# Recognizing the helical surface of FlgN

The flagellar protein FlgN from an Armatimonadota bacterium presents a surface of mixed chemistry. Leucines and isoleucines lie among glutamines, asparagines and charged side chains, with a long loop region nearby. A binder must cover the hydrocarbon without depriving the polar groups of the hydrogen bonds that water would otherwise supply.

The target, possibly one domain of the protein, has the sequence: MRAIEELSDALLECLKDVSDLLDRGIAVADTQRDALISNDAEAIAISCTSYQEILRRLAQADERAAAVAAKMAEASGRADENINVESIIDDVDTPYAPLMSAELMRISELAKRLKDANEINSALLNNGLEIIASCLRIVAQEPEPTVYSKQAAFSGSASNTLSLDWRV

The starting design, a three-helix minibinder of 79 residues, is: MEEEFEKEAEEFVEFIKKILKSGLSKKDKADKIARELDRFRKKIEEKAKKEGDDSSYLDYAFENYFLQAVFALLLKLLK

Backbone model:
């Protein structure tokens, strides 16, 4: 039981980290919505860097929480197949159990809010990408003059100086 | 998940940069970029359908992130 209490404390801290990162992710997603509505390429690019970092941290926090939950399952003699965090919390008899349950409920609410915010942004993105594709198809069908111009719209050097600051 | 979308976005970005640096006409560059954009969107759509309604909030969030990065790049490069 002492081992289970220490693991429960560790799990609670992981869950609080997840909640905090979800809150921050929602705030960034709302900022991105405003940038998408205004077609502000710089604002979109800046917010993407923040969003990627938050999502990376969320993935790591989720992995840590899952690892602790797995150890709790082993300590409880439930080291079998698919153990989810919610079921482990429900079966643990420690003072941390109600705190973890409350944090899990908060995480569920925040995750839904983040997903809803991303759905709105996805719709805006798909519309924007379709407009770009349509504009490109129109340019592709324009009659081409017989004389080449050095002011052609797709100048390589000008385009290269405006590269997106986006890391993969 | 994240690695799959990142790879697709990376390949797309590299293709766009290559076409813009090429000696192709404005008309030919626009055609190739439009075709590659359609291919990219279809690949992302197929991956999203594969995950369906069961996708995690993280999977959906990463998909959204990569789409935004591509969109911001296109706005900068095509203006």
């Amino acid at each position: 039981m002492r081992a289970i209490e220490e693991l429960s404390d560790a799990l609670l801290e992981c869950l609080k980290d997840v909640s905090d990162l979800l809150d921050r992710g929602i705030a960034v997603a709302d900022t991105q919505r405003d940038a998408l509505i205004s077609n502000d390429a710089e604002a979109i690019a800046i917010s993407c860097t923040s969003y990627q970092e938050i999502l990376r941290r969320l993935a790591q926090a989720d992995e840590r929480a899952a690892a602790v939950a797995a150890k709790m399952a082993e300590a409880s003699g439930r080291a079998d197949e698919n153990i989810n965090v919610e079921s482990i919390i429900d079966d643990v008899d420690t003072p941390y159990a109600p705190l973890m349950s409350a944090e899990l409920m908060r995480i569920s609410e925040l995750a839904k809010r983040l997903k809803d915010a991303n759905e709105i942004n996805s719709a805006l993105l798909n519309n924007g990408l379709e407009i770009i594709a349509s504009c490109l198809r129109i340019v592709a069908q324009e009659p081409e003059p017989t004389v080449y111009s050095k002011q052609a719209a797709f100048s390589g050097s000008a385009s290269n100086t405006l590269s997106l600051d986006w890391r993969v | 998940m994240e690695e799959e979308f990142e790879k697709e976005a990376e390949e797309f970005v590299e293709f766009i940069k290559k076409i813009l640096k090429s000696g192709l006409s404005k008309k030919d560059k626009a055609d190739k970029i439009a075709r590659e954009l359609d291919r990219f969107r279809k690949k992302i759509e197929e991956k999203a359908k594969k995950e369906g309604d069961d996708s995690s909030y993280l999977d959906y969030a990463f998909e959204n992130y990569f789409l935004q990065a591509v969109f911001a790049l296109l706005l900068k490069l095509l203006k």

All structures and binding effects here are model predictions, and experiments might disagree. Each design adds two edits to the parent sequence, the best design so far. Binder residues are spelled out (glutamine 68), while target residues take three-letter names (Gln32).

## The helical face around Gln32

The first design changes isoleucine 33 to leucine and glutamine 68 to arginine. The isoleucine rests on the target's Leu136, while the glutamine hydrogen-bonds to Gln32 and touches Leu125. After these edits, the binder is predicted to bind far more loosely, and the parent stays. No reliable bound arrangement emerges. A long, charged arginine may fit poorly beside Leu125, but the leucine could also contribute.

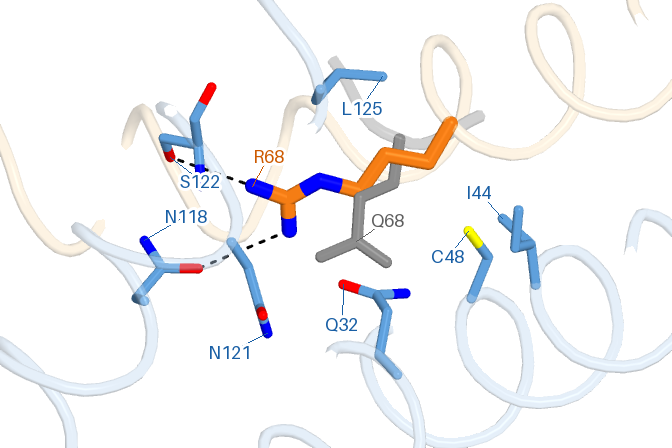
Glutamine 68 to arginine near Gln32 and Leu125, with the old side chain gray, the new one orange and target residues blue. These views use one predicted model apiece and draw its polar contacts as dashes; the discussion ignores those that don't recur across predictions.

Next come lysine 27 to glutamine and glutamine 68 to alanine. The lysine lies against Ala140 and Gln141, and glutamine 68 is bonded to Gln32. Here, predicted binding gets better, and this design becomes the parent. Glutamine 27 keeps Ala140 and hydrogen-bonds to the backbone of Glu142, while alanine 68 retains only Leu125. The new bond, a less crowded position 68, or both may outweigh the lost bond to Gln32.

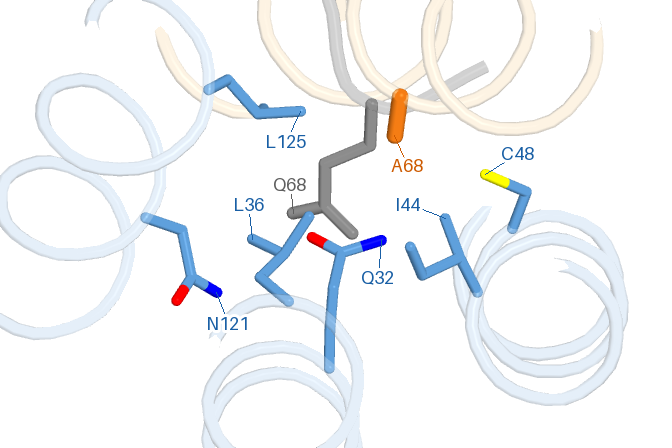
Glutamine 68 to alanine, with the target's Gln32 and Leu125.

On the third helix, alanine 61 to serine accompanies tyrosine 65 to asparagine. The alanine touches Tyr51 and Leu55; the tyrosine contacts Cys48 and hydrogen-bonds to Gln52. Against the parent, the computed outcome is positive, and both edits are carried forward. Serine 61 hydrogen-bonds to Asn118, and asparagine 65 to Gln32 and the backbone of Cys48. Compact polar side chains seem to satisfy this patch without crowding it.

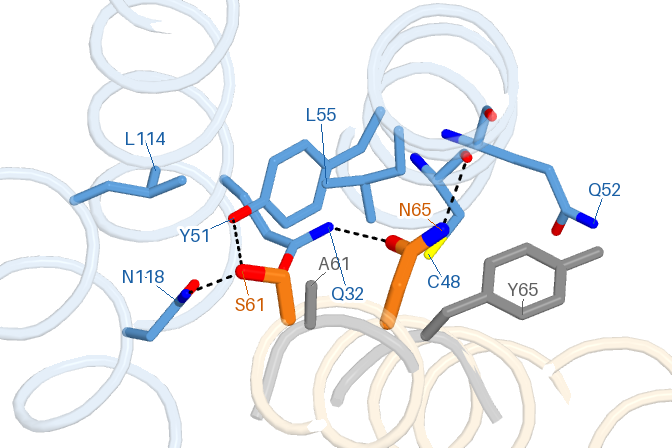
Tyrosine 65 to asparagine and alanine 61 to serine, among Gln32, Cys48, Tyr51 and Asn118.

## The surface from Leu125 to Ala140

Lysine 29 to glutamate is paired with leucine 78 to methionine. The lysine lies against Trp166, and the leucine against Leu136 and Leu164. Once these edits are introduced, the modelled interaction is essentially unaltered, so the parent stands. The glutamate finds no lasting partner, and the methionine keeps only Leu136. The two lost contacts, both with the target's C-terminal tail, apparently matter little.

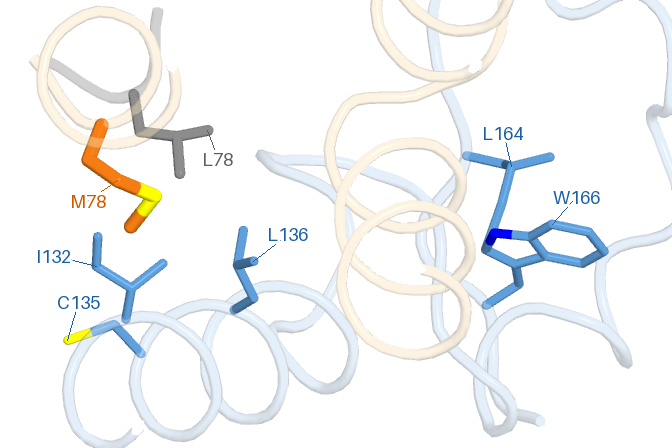
Leucine 78 to methionine, near Leu136 and Leu164.

The following design changes lysine 26 to valine and phenylalanine 71 to asparagine. The lysine touches Val139 and Trp166, while the ring fills a hydrophobic patch that includes Leu36, Ile44, Leu125, Leu129 and Ile132. For this variant, we would expect binding on par with the parent, which is retained. The binder shifts, valine 26 meets Gln141, and asparagine 71 merely grazes the patch. Leucines 75 and 78 now reach Ile132, perhaps compensating for the missing ring.

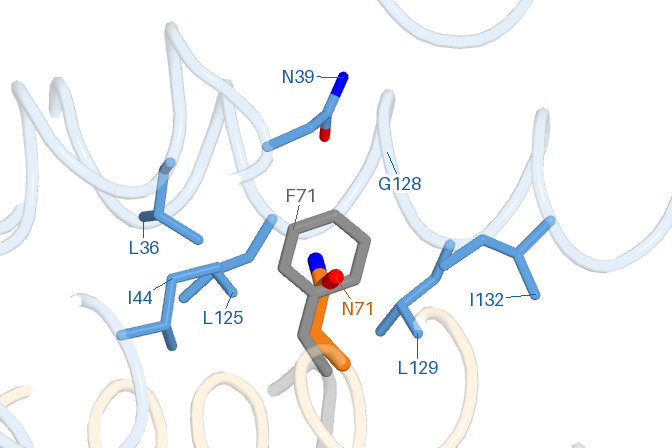
Phenylalanine 71 to asparagine, amid Leu36, Ile44, Leu125, Leu129 and Ile132.

Lysine 26 to leucine comes with aspartate 31 to phenylalanine. The lysine contacts Val139 and Trp166; the aspartate only brushes Ala140. After these edits, the binder is predicted to bind as before, and neither is kept. The leucine holds Val139 and the new ring rests on Ala140. Extra hydrocarbon at this edge probably buries too little surface to help.

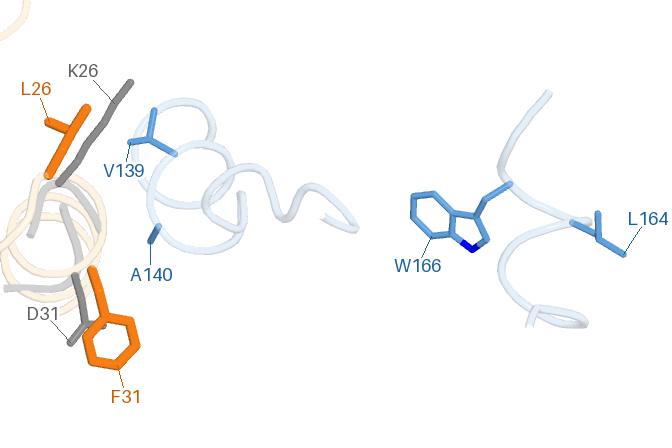
Lysine 26 to leucine and aspartate 31 to phenylalanine, near Val139 and Ala140.

Another design combines leucine 37 to phenylalanine with leucine 67 to proline. The first leucine sits on Ala133, the second on Leu125 and Leu129. With this pair, predicted binding gets much worse, and the parent stays. The ring moves to Leu129, the proline keeps only Leu125, and isoleucine 33 loses Leu136. Proline lacks the backbone hydrogen that a helix needs and may distort the third helix, though the larger ring could also disturb the fit.

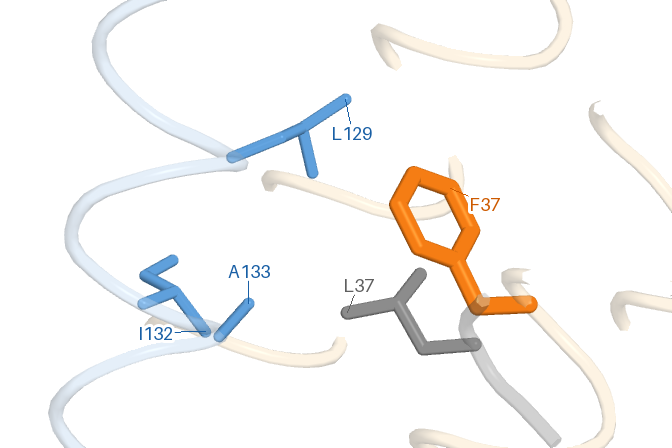
Leucine 37 to phenylalanine, beside Leu129, Ile132 and Ala133.

## Polar contacts at the center and rim

Glutamate 6 to phenylalanine joins asparagine 65 to glutamine. The glutamate has no regular partner, whereas the asparagine bonds to Gln32 and the Cys48 backbone. The computed outcome relative to the parent is negative, and the edits are dropped. Phenylalanine 6 finds no partner either. Glutamine 65 keeps the bond to Gln32 but loses the one to the backbone, and alanines 69 and 72 lose Cys48 and Ala45. One extra methylene may misplace the amide and ease the helices apart.

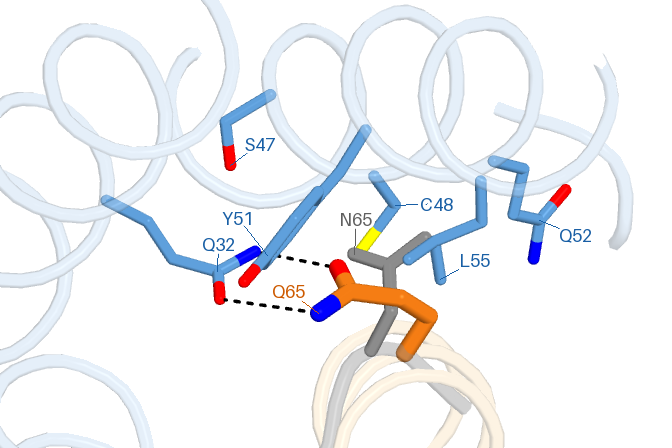
Asparagine 65 to glutamine, with Gln32, Cys48, Tyr51 and Gln52.

The next edits are lysine 26 to arginine and alanine 30 to serine. Both old residues touch Val139 and Trp166, and the alanine also meets Leu136 and Ala140. Once the edits are introduced, the predicted interaction stays about as strong, leaving the parent in place. The binder repositions, with arginine 26 bonding to the Gln141 backbone and serine 30 to Arg137. Aspartate 38 loses its salt bridge to Arg137, so gains and losses may cancel.

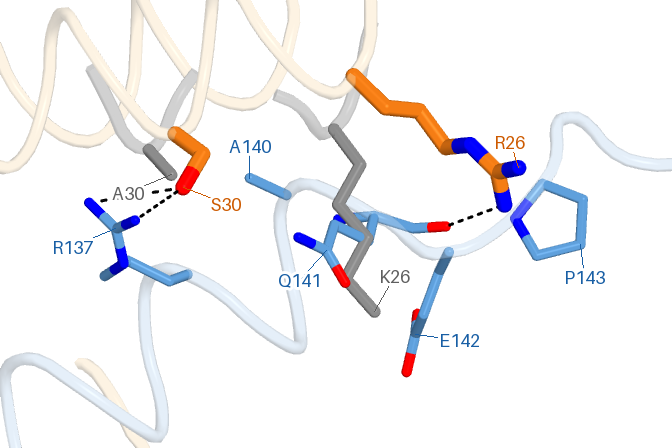
Lysine 26 to arginine and alanine 30 to serine near Arg137 and Gln141, with the old binder overlaid on the new pose.

Arginine 41 to valine is tested with tyrosine 60 to glutamine. The arginine touches Leu129 and forms a salt bridge with Glu130; the tyrosine covers Asn118 and Glu119. We would expect this variant to match the parent, which stands. The valine scarcely reaches Leu129, and the glutamine keeps Asn118. Glutamate 2 gains bonds to Gln52 and Arg56, so the lost salt bridge may be either offset or unimportant.

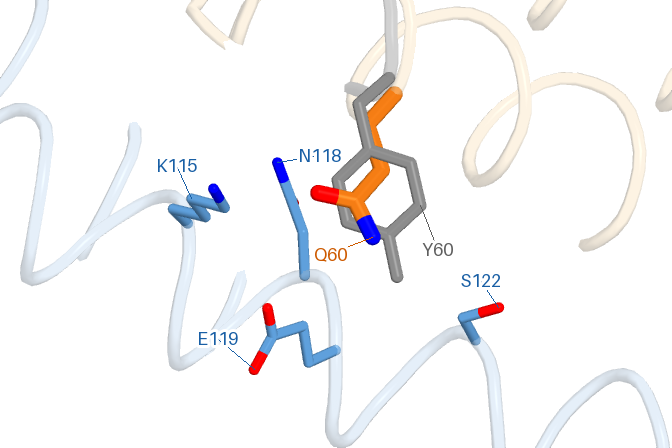
Tyrosine 60 to glutamine, near Lys115, Asn118 and Glu119.

## Where the helices meet Leu136 and Cys48

Alanine 30 to phenylalanine is combined with alanine 69 to phenylalanine. The first methyl group sits among Leu136, Val139, Ala140 and Trp166, the second against Cys48. After these edits, the binder is expected to bind much more weakly, and both are discarded. The rings keep most of those partners, but isoleucine 33 loses Leu136 and leucine 58 loses Leu55. Either ring may act as a wedge where the helices approach closely.

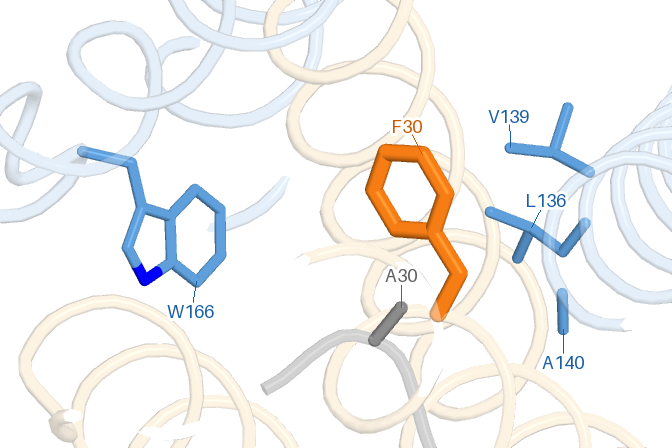
Alanine 30 to phenylalanine, against Leu136, Val139 and Ala140.

Then come asparagine 65 to tryptophan and lysine 76 to methionine. The asparagine bridges Gln32 and the Cys48 backbone, and the lysine touches Ala41. In this case, predicted binding gets far worse, so the parent remains. The methionine keeps Ala41. The tryptophan still bonds to the backbone but not to Gln32, and its bulk in this polar site is the more plausible cause.

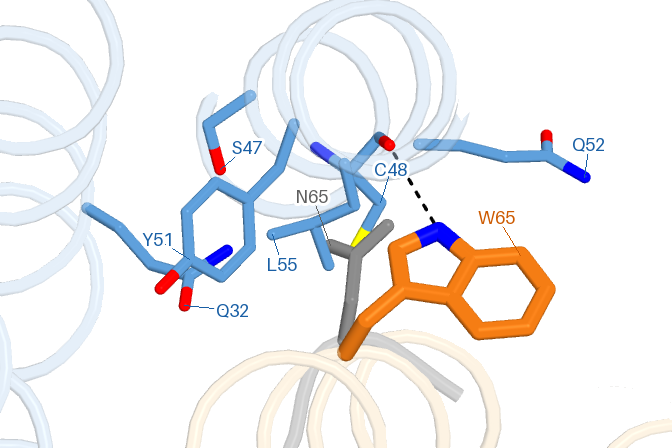
Asparagine 65 to tryptophan, among Gln32, Cys48, Tyr51 and Gln52.

## The flanking helices and the target's tail

Leucine 20 to phenylalanine is paired with tyrosine 60 to arginine. The leucine touches Trp166 and Val168, the tyrosine Asn118 and Glu119. The computed outcome is flat against the parent, and neither edit is adopted. The ring keeps Trp166, while the arginine makes no consistent contact despite the nearby Glu119. Position 60 again appears to contribute little.

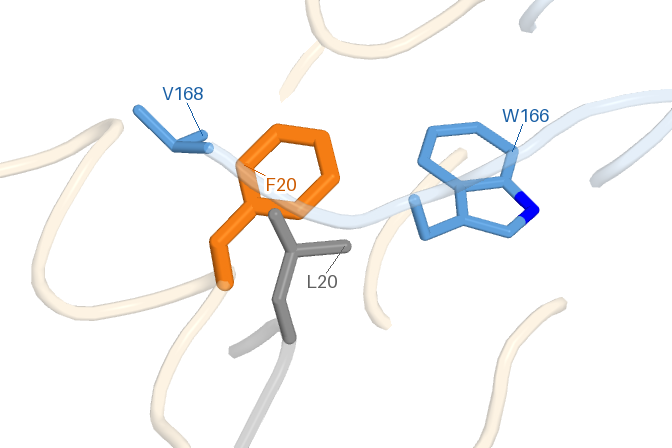
Leucine 20 to phenylalanine, beside Trp166 and Val168.

On the second helix, isoleucine 33 to valine accompanies aspartate 38 to glutamine. The isoleucine rests on Leu136, and the aspartate pairs with Arg137. Once both edits are introduced, the modelled interaction weakens, and the parent is kept. The valine still reaches Leu136, but the neutral glutamine hardly meets Arg137. Losing the charge pair may explain this, as may the smaller side chain at 33.

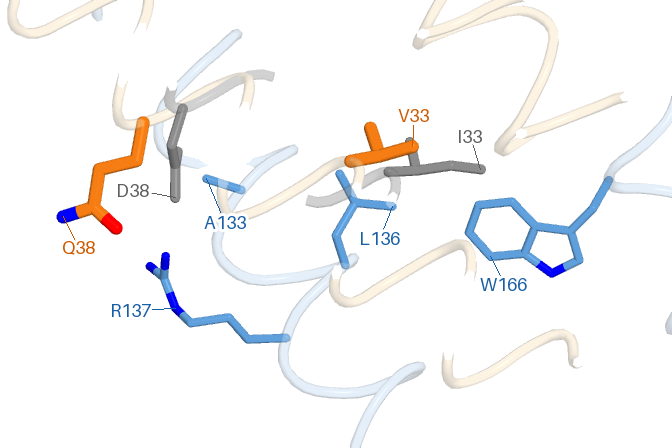
Isoleucine 33 to valine and aspartate 38 to glutamine, near Leu136 and Arg137.

Alanine 30 to valine comes with lysine 76 to valine. The alanine nestles among Leu136, Val139, Ala140 and Trp166, and the lysine lies on Ala41. For this variant, we would expect binding far weaker than that of the parent, which stays. Valine 30 keeps only Leu136 and Ala140, and valine 76 just skims Ala41. Isoleucine 33 loses Leu136 and arginine 41 its salt bridge, suggesting that branching at 30 displaces the helix. Valine's low helix propensity could hurt at either position.

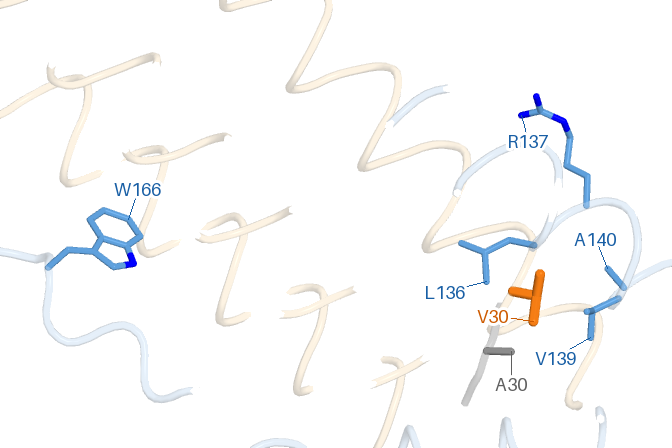
Alanine 30 to valine, with Leu136, Val139 and Ala140.

Two charge reversals follow, lysine 17 to glutamate and lysine 76 to glutamate. The first lysine has no steady partner, and the second touches Ala41. After these edits, the binder is predicted to bind more tightly, and this design becomes the parent. The pose shifts, and glutamate 17 hydrogen-bonds to Ser157 and the backbones of Ala158 and Ser159, while valine 13 and isoleucine 16 also meet the tail. Glutamate 76 only grazes Ala41. A carboxylate anchoring the loop is a plausible reason, although the edits are not tested separately.

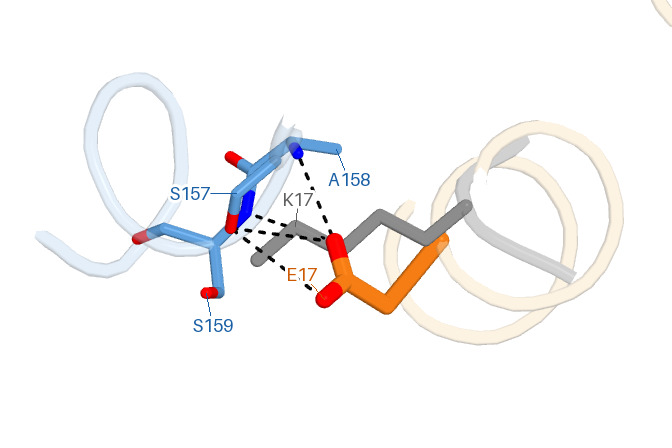
Lysine 17 to glutamate near Ser157, Ala158 and Ser159, with the old binder overlaid on the new pose.

Arginine 41 to leucine joins phenylalanine 71 to methionine. The arginine touches Leu129 and bonds to Glu130 and the Asn126 backbone; the ring occupies the patch around Leu125 and Ile132. Here, predicted binding stays where it was, as does the parent. The leucine keeps Leu129, and the methionine preserves all the ring's partners except Ile44. Glutamate 17 loses its bonds to Ser157 and Ala158, but the first helix gains contact with Trp166, hinting that the tail can settle in different ways.

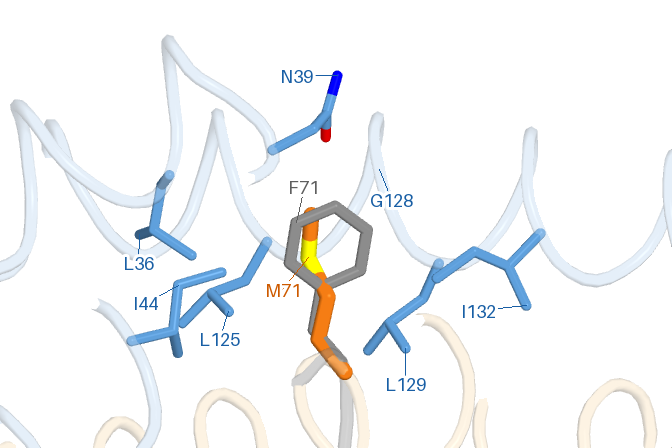
Phenylalanine 71 to methionine, amid Leu36, Ile44, Leu125, Leu129 and Ile132.

Alanine 30 to serine is combined with asparagine 65 to tyrosine. The alanine touches Leu136, Val139, Ala140 and Phe154; the asparagine bonds to Gln32, Gln52 and the Cys48 backbone. The computed outcome is strongly negative, and the parent is retained. The serine loses Phe154. The tyrosine bonds to Gln52 and the Asp165 backbone, giving up the bonds to Gln32 and Cys48, and glutamate 17 partly releases the loop. Serine 30 is tolerated in an earlier design, which points toward the tyrosine, though the context differs.

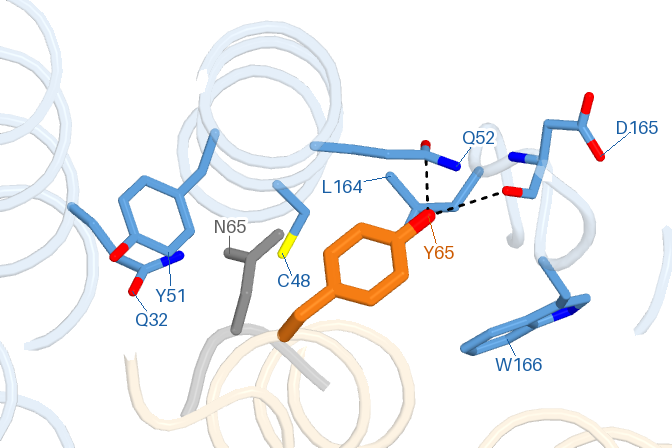
Asparagine 65 to tyrosine, with Gln32, Cys48, Gln52 and Asp165.

## What the FlgN surface asks of a binder

The best design carries glutamate 17, glutamine 27, serine 61, asparagine 65, alanine 68 and glutamate 76. It is predicted to bind far better than the starting design, with a confidently modelled interface.

Its sequence is: MEEEFEKEAEEFVEFIEKILKSGLSKQDKADKIARELDRFRKKIEEKAKKEGDDSSYLDYSFENNFLAAVFALLLELLK

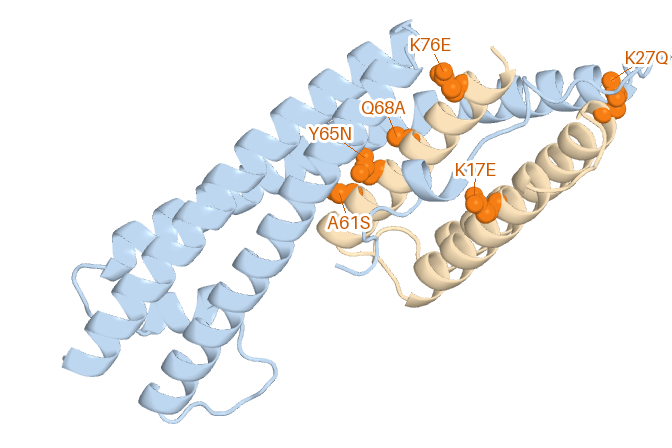
The final complex, with the target pale blue, the binder pale orange and side chains that differ from the start as orange spheres.

The predictions favor compact side chains at the center of the third helix: serine 61 facing Asn118, alanine 68 against Leu125, and asparagine 65 bonding to Gln32, Gln52 and the Cys48 backbone. Every design that enlarges that asparagine is predicted to fare worse. On the second helix, the predictions favor a small residue at 30, isoleucine 33 on Leu136 and aspartate 38 opposite Arg137. Glutamate 17 suits the loop from Ser157 to Ser159.

Tyrosine 57 and leucines 58, 75 and 78 supply hydrophobic contact, as does phenylalanine 71, although that position tolerates replacement, as do 26, 41 and 60. Since all edits come in pairs, individual effects remain inferences. With that caution, the predictions argue against branching or bulk at 30, aromatic rings at 65 or 69, arginine at 68 and proline within the third helix.